# Designing an antibody against ribosomal protein uS17

The target was archaeal uS17, a protein of the small ribosomal subunit. The site lay mostly on its beta strands and adjoining loops, a surface mixing hydrophobic and charged side chains.

Target sequence: MKKSQEDKVKVRDIGVDVTPPSEKCDDPHCPFHGVLSVRGAIIEGVVVSTRMQGTITVEREHQRYIPKYERFEKRTRRYFAHHPSCIKAAQGDTVKIMECRPLSKEVSFVVIERKG

Starting antibody Fv: VH: DVQLQESGPSLVKPSQTLSLTCSVTGDSVRKNIWSWIRKFPGNRLEYMGYVNLSGSTTYNPSLKSRISITRDTSKNQYYLDLNSVTTEDTATYYCANDGDKYWGQGTLVTVSA VL: DIVLTQSPATLSVTPGNSVSLSCRASQSVDYQLHWYQQKSHESPRLLIKAADIRMSGIPSRFSGSGSGTDFTLSINSVETEDFGMYFCQQSMGDIPTFGGGTKLEIK

Here is the predicted structure of the unmutated complex.
């Protein structure tokens, strides 16, 4: 059985400088192969869970030093991001995500790149 | 480079608590997911649990009432406590970065009267 | 629980020949399937992440394929250093689980 010799993967330009995925997917919520638009800043974080179908949980840590008290304030934010199958992110990976329209009550981000 | 090293007793008596330390160099315990995995005699691997960046833990349901994973970010260490051990807990215990790129050398813990 | 079944349990091979190791999941794990090698007296080593992503420093003779429930680790032209245990692991469920392993041994 032969794969299609035409219909090469058409990858949308999502307006940011990331390496687009080399594999195609049929996910309508993929920013590269579907119709989902992305916006806002690129957020980089660590994948902490992949247990939900098509959705990953990403955590990003930020520390702020308060010189008056000579201490750091810890800030951790959790994001739920849609995970198109063409970007194979796994637990422990660093990924880039961007905001999109709400796909569900808690999912308003999508993965755009896996850094490893 | 990230390096992990397990330390703790090699012999524990039944009904006692097994306590192990993983010392991490080359990365911050606060900035990654850190796990404990054990290998039983007969080459069976079991994922015991992990702690994520926020300090939240997830445990294997088979161990849930007995296991505790904690961390000390100032010492760059994380810990395993396994309560009420039996001879069936005899295994080689590994700490690992979650994403499982980096593993410790492993430490054999024997549970014997 | 997602059960991973590895086959064969033991695979005898002459160095220079190629082999394929199978891992089958009891339910779909999408691409969340990883391959480890463990030699005697060593820690497991991650070879392949997410079904087909070869880790840095892993020889090109190792490759992974599959998605969903059926996965394969291929070793092209086995070398003597490749003998040992091979485990698959899924990370789709609440807690990762491992397959029972395949022992690769010299014929």

Binder residues carry H: for the heavy chain or L: for the light chain, and target residues have no prefix. Numbering is sequential along each chain rather than by an antibody scheme. All structures and binding changes were computed predictions, not measurements.

## Variant 1

H:Leu53 to Tyr, L:Lys49 to Arg, L:Ala50 to Asp and L:Ser91 to Phe came together. The leucine had rested on Val46, and the lysine had touched Ala90 and paired with Asp93. The alanine had grazed Lys88, while the serine's backbone had hydrogen-bonded to Thr50.

With these changes, affinity was expected to decrease sharply from that of the starting design. No reliable binding pose emerged. Every replacement was larger, so crowding was a possible cause.

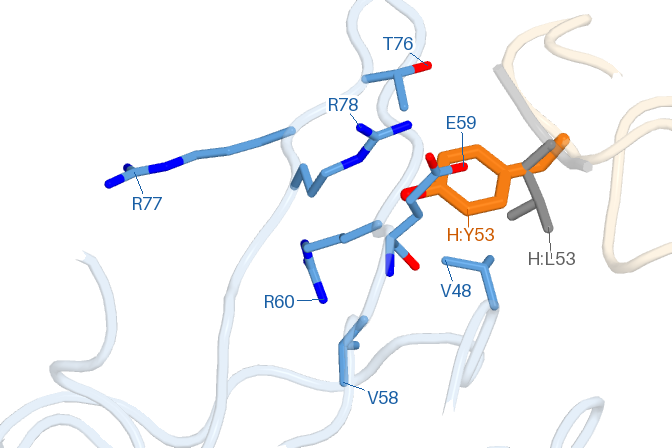
H:Leu53 to Tyr is overlaid on the earlier pose, with the old side chain gray, the new one orange and target residues, including Val48, Glu59 and Arg60, blue. Throughout, dashed lines are the polar contacts of just the one model drawn; a bond that most other predictions lack is treated as absent in the text.

## Variant 2

The changes were H:Ser54 to Lys, H:Ser56 to Trp and L:Ile53 to Tyr. H:Ser54 had hydrogen-bonded to Glu59 and touched Thr76. H:Ser56 had only brushed Arg78, and L:Ile53 had brushed Lys88 and Arg114.

Predicted affinity fell steeply, and the binder could not be placed with confidence. Bulky residues may have fitted poorly where the serines approached the target's strands.

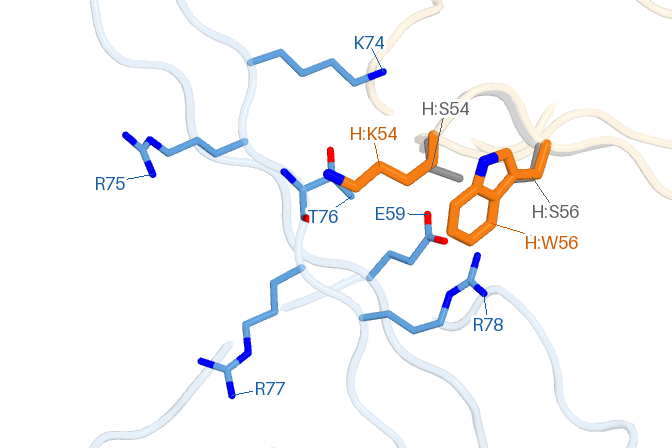
H:Ser54 to Lys and H:Ser56 to Trp are overlaid on the earlier pose near Glu59, Thr76 and Arg78.

## Variant 3

This variant combined H:Arg30 to Tyr, H:Leu53 to Phe, L:Lys49 to Pro and L:Ile53 to Val. The arginine had formed a salt bridge with Glu61, as had the lysine with Asp93. The leucine had touched Val46, and the isoleucine had skimmed Lys88 and Arg114.

Against the target, it was predicted to perform far worse than the start. With no dependable pose, the cause stayed uncertain, though neither salt bridge could survive these replacements.

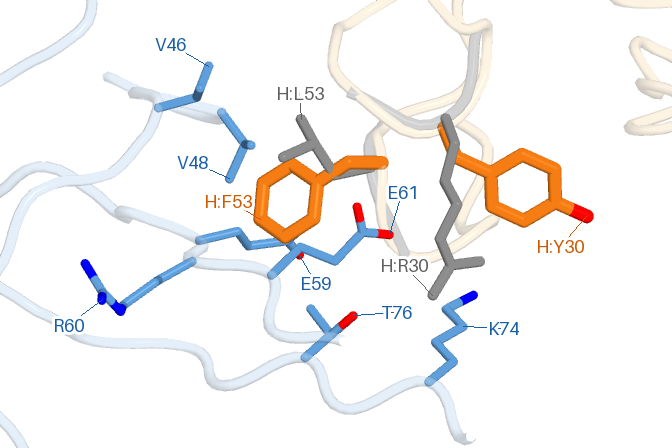
H:Leu53 to Phe and H:Arg30 to Tyr are overlaid on the earlier pose near Val46, Glu61 and Lys74.

## Variant 4

H:Ile33 to Arg and H:Ser54 to Tyr accompanied L:Lys49 to Glu and L:Gly93 to Pro. The old residues had respectively packed against Val48, bonded to Glu59, paired with Asp93 and grazed Arg51.

The computed verdict was greatly reduced binding, so the start remained the best design so far. No trustworthy pose was found. A charge beside hydrophobic Val48 and an acid facing Asp93 were plausible liabilities.

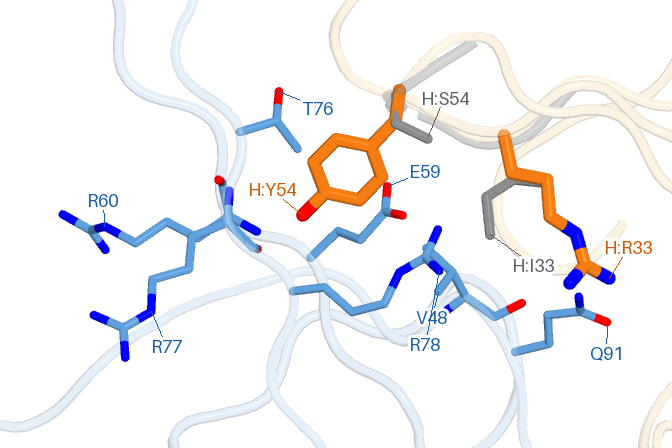
H:Ile33 to Arg and H:Ser54 to Tyr are overlaid on the earlier pose near Val48, Glu59 and Thr76.

## Variant 5

The sole change was H:Asp98 to Ile in CDR-H3, where the aspartate had scarcely reached Gly92.

The modelled binder appeared to bind more tightly, and the change was kept. The isoleucine lay against Gln91, and H:Leu53 gained contact with Glu59. A branched hydrocarbon probably suited this spot better than a charge with no partner, which is costly to shield from water.

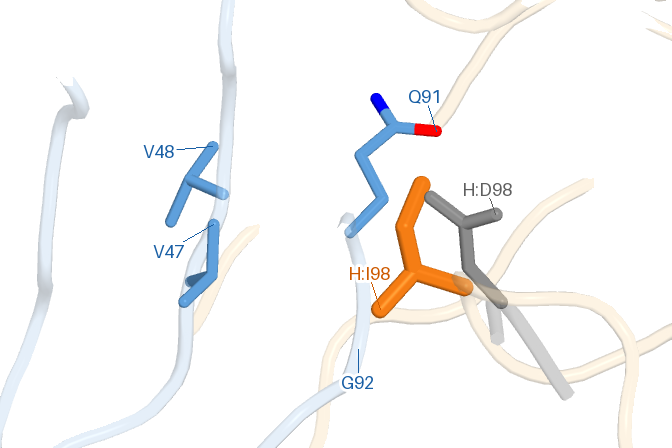
H:Asp98 to Ile is shown with Val48, Gln91 and Gly92.

## Variant 6

L:Asp30 to Glu lengthened an acid in CDR-L1. The aspartate had bonded to Gln53 at the start but had no stable contact in the best design so far.

Affinity was expected to decrease, and the change was dropped. Glutamate found no lasting partner either, so the contacts did not explain the loss.

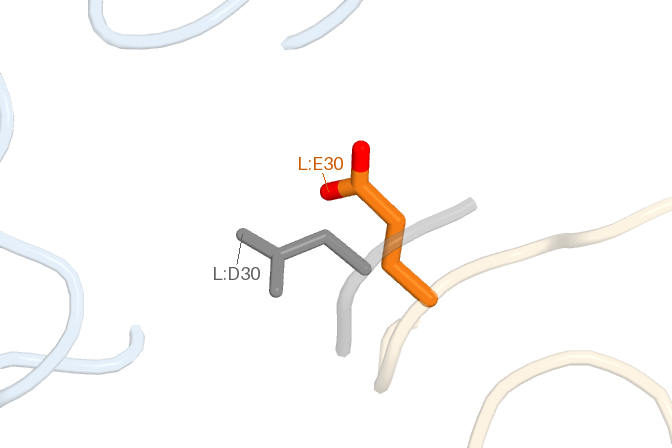
L:Asp30 to Glu is shown with no target residue near enough to draw.

## Variant 7

L:Asp30 to Glu returned alongside H:Asp100 to Asn and L:Met92 to Leu. Neither aspartate had held a steady contact, and the methionine had only brushed Thr50 and Arg51.

Predicted affinity rose, and all three changes were carried forward. L:Leu92 packed against Arg51 and Met52, while L:Glu30 touched Met52 and hydrogen-bonded to the Gln53 backbone. H:Tyr50 gained contact with Val48, but H:Asn100 remained unengaged. Since glutamate alone had hurt, its effect apparently depended on its companions, perhaps on leucine seating the light chain against Met52.

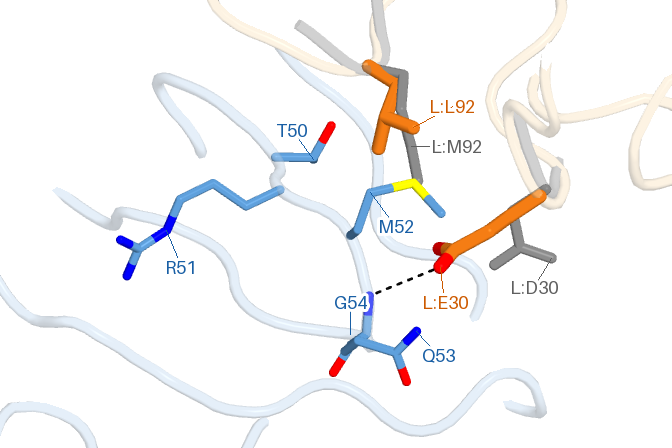
L:Met92 to Leu and L:Asp30 to Glu are shown with Arg51, Met52 and Gln53.

## Variant 8

The changes were H:Arg30 to His, L:Gln32 to Gly, L:Leu92 to Gln and L:Gly93 to Leu. The arginine had paired with Glu61, and the glutamine had touched Thr50 and Ala90 while bonding to the Ala89 backbone. The leucine had rested on Arg51 and Met52, and the glycine had bonded to Thr50, backbone to backbone.

This variant was predicted to perform far worse than variant 7. H:His30 and L:Leu93 made only glancing contacts, and L:Gly32 made no steady one. L:Gln92 kept the packing and added hydrogen bonds to Thr50 and the Arg51 backbone, but the losses probably outweighed these gains.

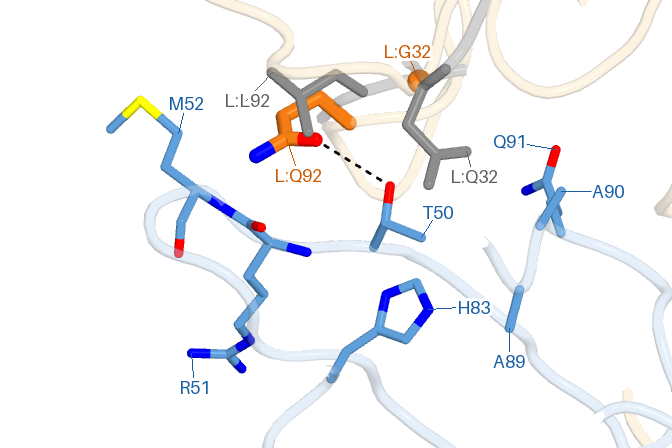
L:Leu92 to Gln and L:Gln32 to Gly are shown with Thr50, Arg51, Met52 and Ala90.

## Variant 9

H:Asn52 to Ile came with H:Thr57 to Pro and L:Tyr31 to Asn. The asparagine had hydrogen-bonded to Glu59, and the threonine had lacked a partner. The tyrosine had bonded to His83 and lain against Lys88.

The computed verdict was reduced binding. H:Ile52 touched Glu59 without a hydrogen bond, and L:Asn31 merely grazed Ser85 and Lys88. H:Tyr50 also lost Val48, and H:Leu53 lost Arg60. Removing the aromatic ring, a good surface for lysine's long side chain, may have contributed.

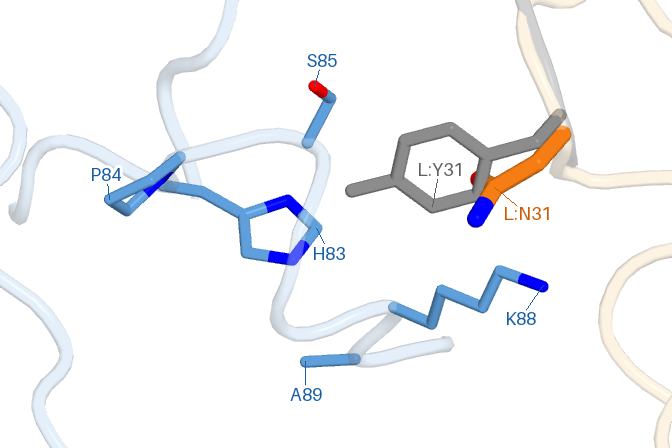
L:Tyr31 to Asn is shown with His83, Ser85 and Lys88.

## Variant 10

This variant carried H:Leu53 to Asn, L:Glu30 to Ile and L:Tyr31 to Gln. The leucine had packed against Glu59 and Arg60, its backbone bonding to Glu59. The glutamate had engaged Met52 and Gln53, and the tyrosine His83 and Lys88.

The modelled binder appeared to bind much less tightly. H:Asn53 bonded to Thr76 instead, L:Ile30 kept only Met52, and L:Gln31 hardly reached Lys88. Contacts weakened on both chains, probably compounding the loss.

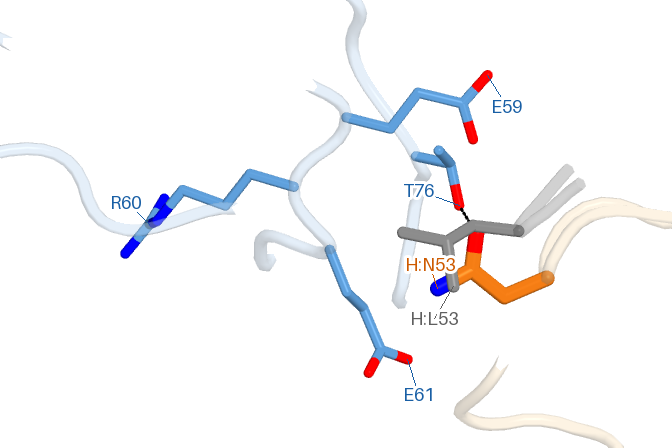
H:Leu53 to Asn is shown with Glu59, Arg60 and Thr76.

## Variant 11

H:Ile33 to Leu joined L:Tyr31 to Met, L:Ser91 to Phe and L:Leu92 to Ala. The isoleucine had touched Val48, and the tyrosine His83 and Lys88. The serine's backbone had bonded to Thr50, and the leucine had covered Arg51 and Met52.

Affinity was expected to decrease greatly, and the pose was too uncertain to interpret. L:Phe91 had also appeared in variant 1, suggesting, without proving, that this position had little room.

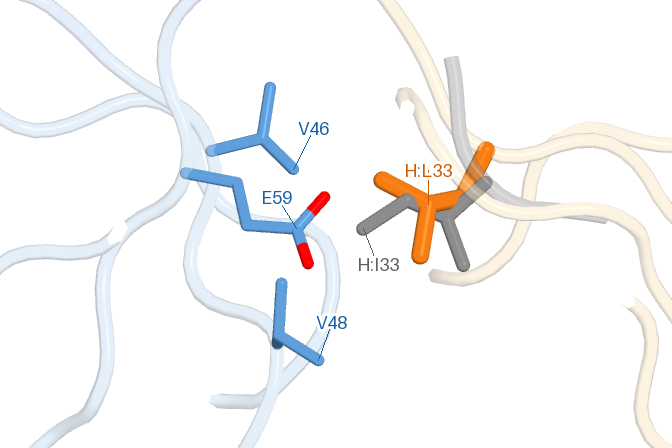
H:Ile33 to Leu is shown with Val46, Val48 and Glu59.

## Variant 12

The changes were H:Ile98 to Gln, L:Tyr31 to Leu and L:Gly93 to Gln. The isoleucine had packed against Val48 and Gln91, the tyrosine had engaged His83 and Lys88, and the glycine had bonded to the Thr50 backbone.

Predicted affinity fell. H:Gln98 touched Gly92 instead, L:Leu31 kept only Lys88, and L:Gln93 had no stable contact. New hydrogen bonds elsewhere, including one from H:Tyr50 to Gln91, apparently could not offset the lost bonds and the reduced packing around Val48.

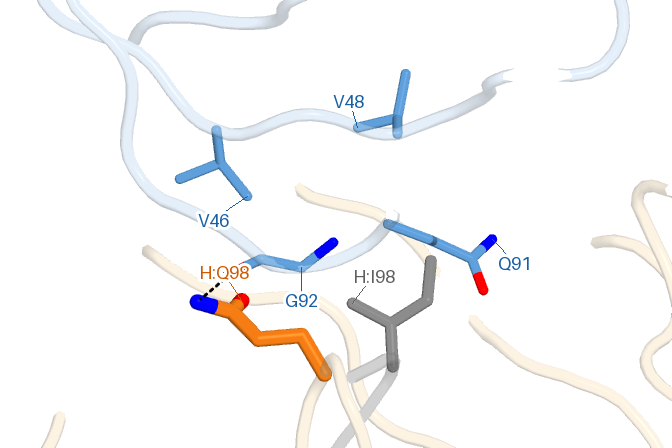
H:Ile98 to Gln is shown with Val48, Gln91 and Gly92.

## Variant 13

H:Asn52 to Ile and L:Tyr31 to Gln were combined with L:Ile53 to Glu. The asparagine had bonded to Glu59, the tyrosine had met His83 and Lys88, and L:Ile53 had grazed Arg114.

The variant was predicted to perform worse than variant 7, still the best design so far. Yet H:Ile52 packed against Val48 and Glu59, and L:Glu53 formed a salt bridge with Arg114. L:Gln31 kept Lys88 but not His83, so losing the tyrosine was again a suspect.

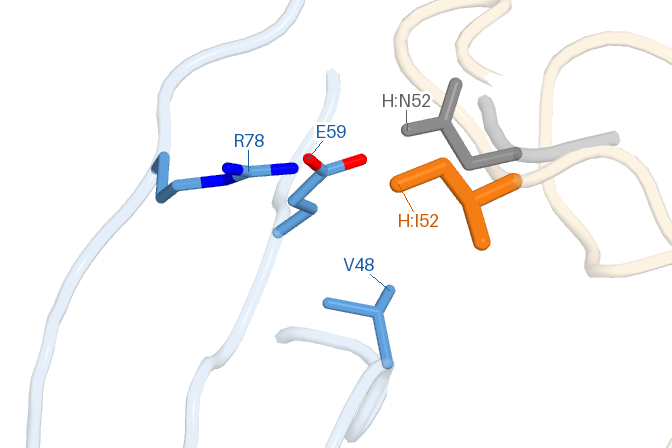
H:Asn52 to Ile is shown with Val48, Glu59 and Arg78.

## Variant 14

H:Asn52 to Leu, H:Thr57 to Pro and H:Thr58 to Ile altered CDR-H2, and L:Pro96 to Ser altered CDR-L3. The asparagine had bonded to Glu59, neither threonine had held a contact, and the proline had brushed Gln91.

The computed verdict was improved binding, and all four changes were kept. H:Leu52 packed against Val48 and Glu59, and the H:Ser54 backbone gained a bond to Glu59, although H:Ile33 left Val48. H:Ile58 grazed Arg78, while H:Pro57 and L:Ser96 had no steady partners. Packing by H:Leu52 plausibly helped. Isoleucine had made the same contacts in variant 13, where losing L:Tyr31 may have masked a benefit.

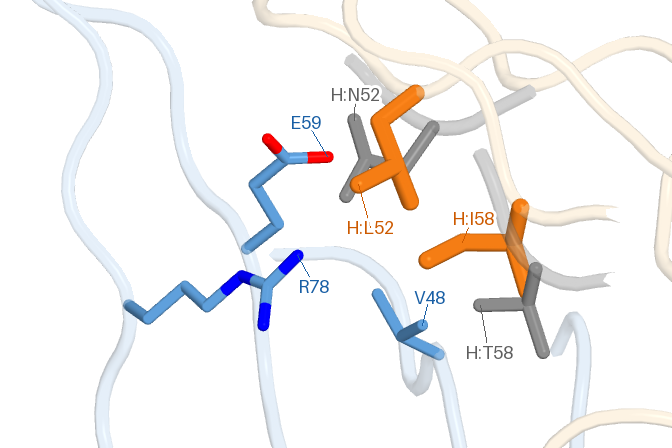
H:Asn52 to Leu and H:Thr58 to Ile are shown with Val48, Glu59 and Arg78.

## Variant 15

H:Lys101 to Arg replaced a CDR-H3 residue that had no stable target contact.

The modelled binder appeared to bind about as tightly, and the change was not kept. Arginine preserved the charge and likewise found no partner, which probably explained the result.

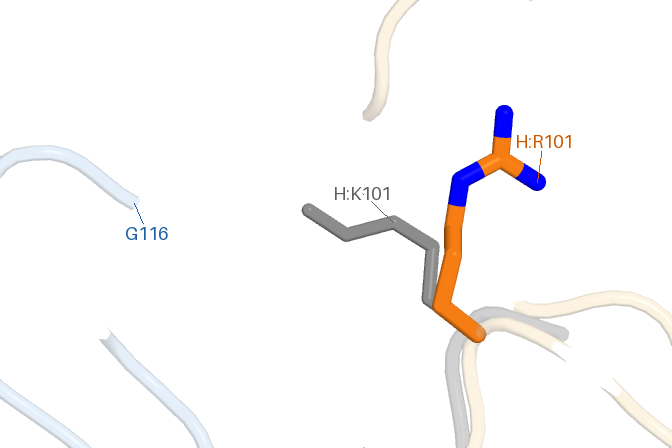
H:Lys101 to Arg is shown with Gly116.

## What the target wants from a binder

The best design overall was variant 14, which included the changes from variants 5 and 7. It was predicted to bind far better than the start, with moderate confidence in its interface.

Final sequence: VH: DVQLQESGPSLVKPSQTLSLTCSVTGDSVRKNIWSWIRKFPGNRLEYMGYVLLSGSPIYNPSLKSRISITRDTSKNQYYLDLNSVTTEDTATYYCANIGNKYWGQGTLVTVSA VL: DIVLTQSPATLSVTPGNSVSLSCRASQSVEYQLHWYQQKSHESPRLLIKAADIRMSGIPSRFSGSGSGTDFTLSINSVETEDFGMYFCQQSLGDISTFGGGTKLEIK

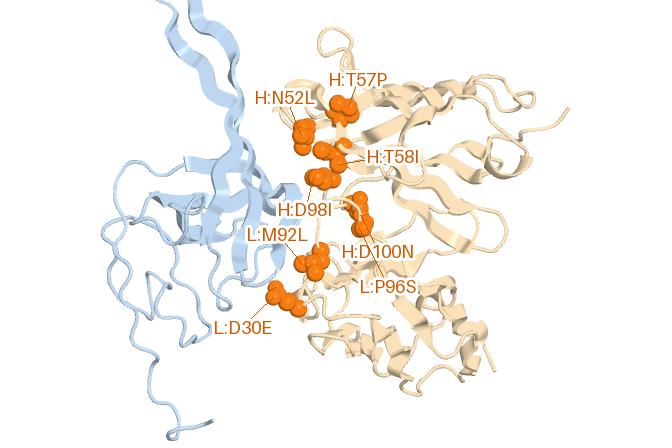
The final complex shows the target in pale blue and the binder in pale orange, with side chains that differ from the start as orange spheres.

The predictions favored hydrophobic side chains around Val46 and Val48, supplied by H:Ile33, H:Tyr50, H:Leu52 and H:Ile98. Of these, only H:Ile98 was tested alone. They also favored leucine at H:53 against Glu59 and Arg60, and at L:92 against Arg51 and Met52.

Around this packing, the favored design matched charges: H:Arg30 with Glu61, L:Lys49 with Asp93 and L:Asp52 with Lys88. Polar L:Gln32 and L:Glu30 bonded to the target's backbone, the latter only in company with other changes. Small H:Ser54 and L:Gly93 bonded through their own backbones to Glu59 and Thr50.

The predictions disfavored variants that removed the charge at H:30 or L:49, enlarged H:Ser54, L:Ser91 or L:Gly93, or replaced aromatic L:Tyr31 beside Lys88. Those changes always came in groups, so each warning remains an inference.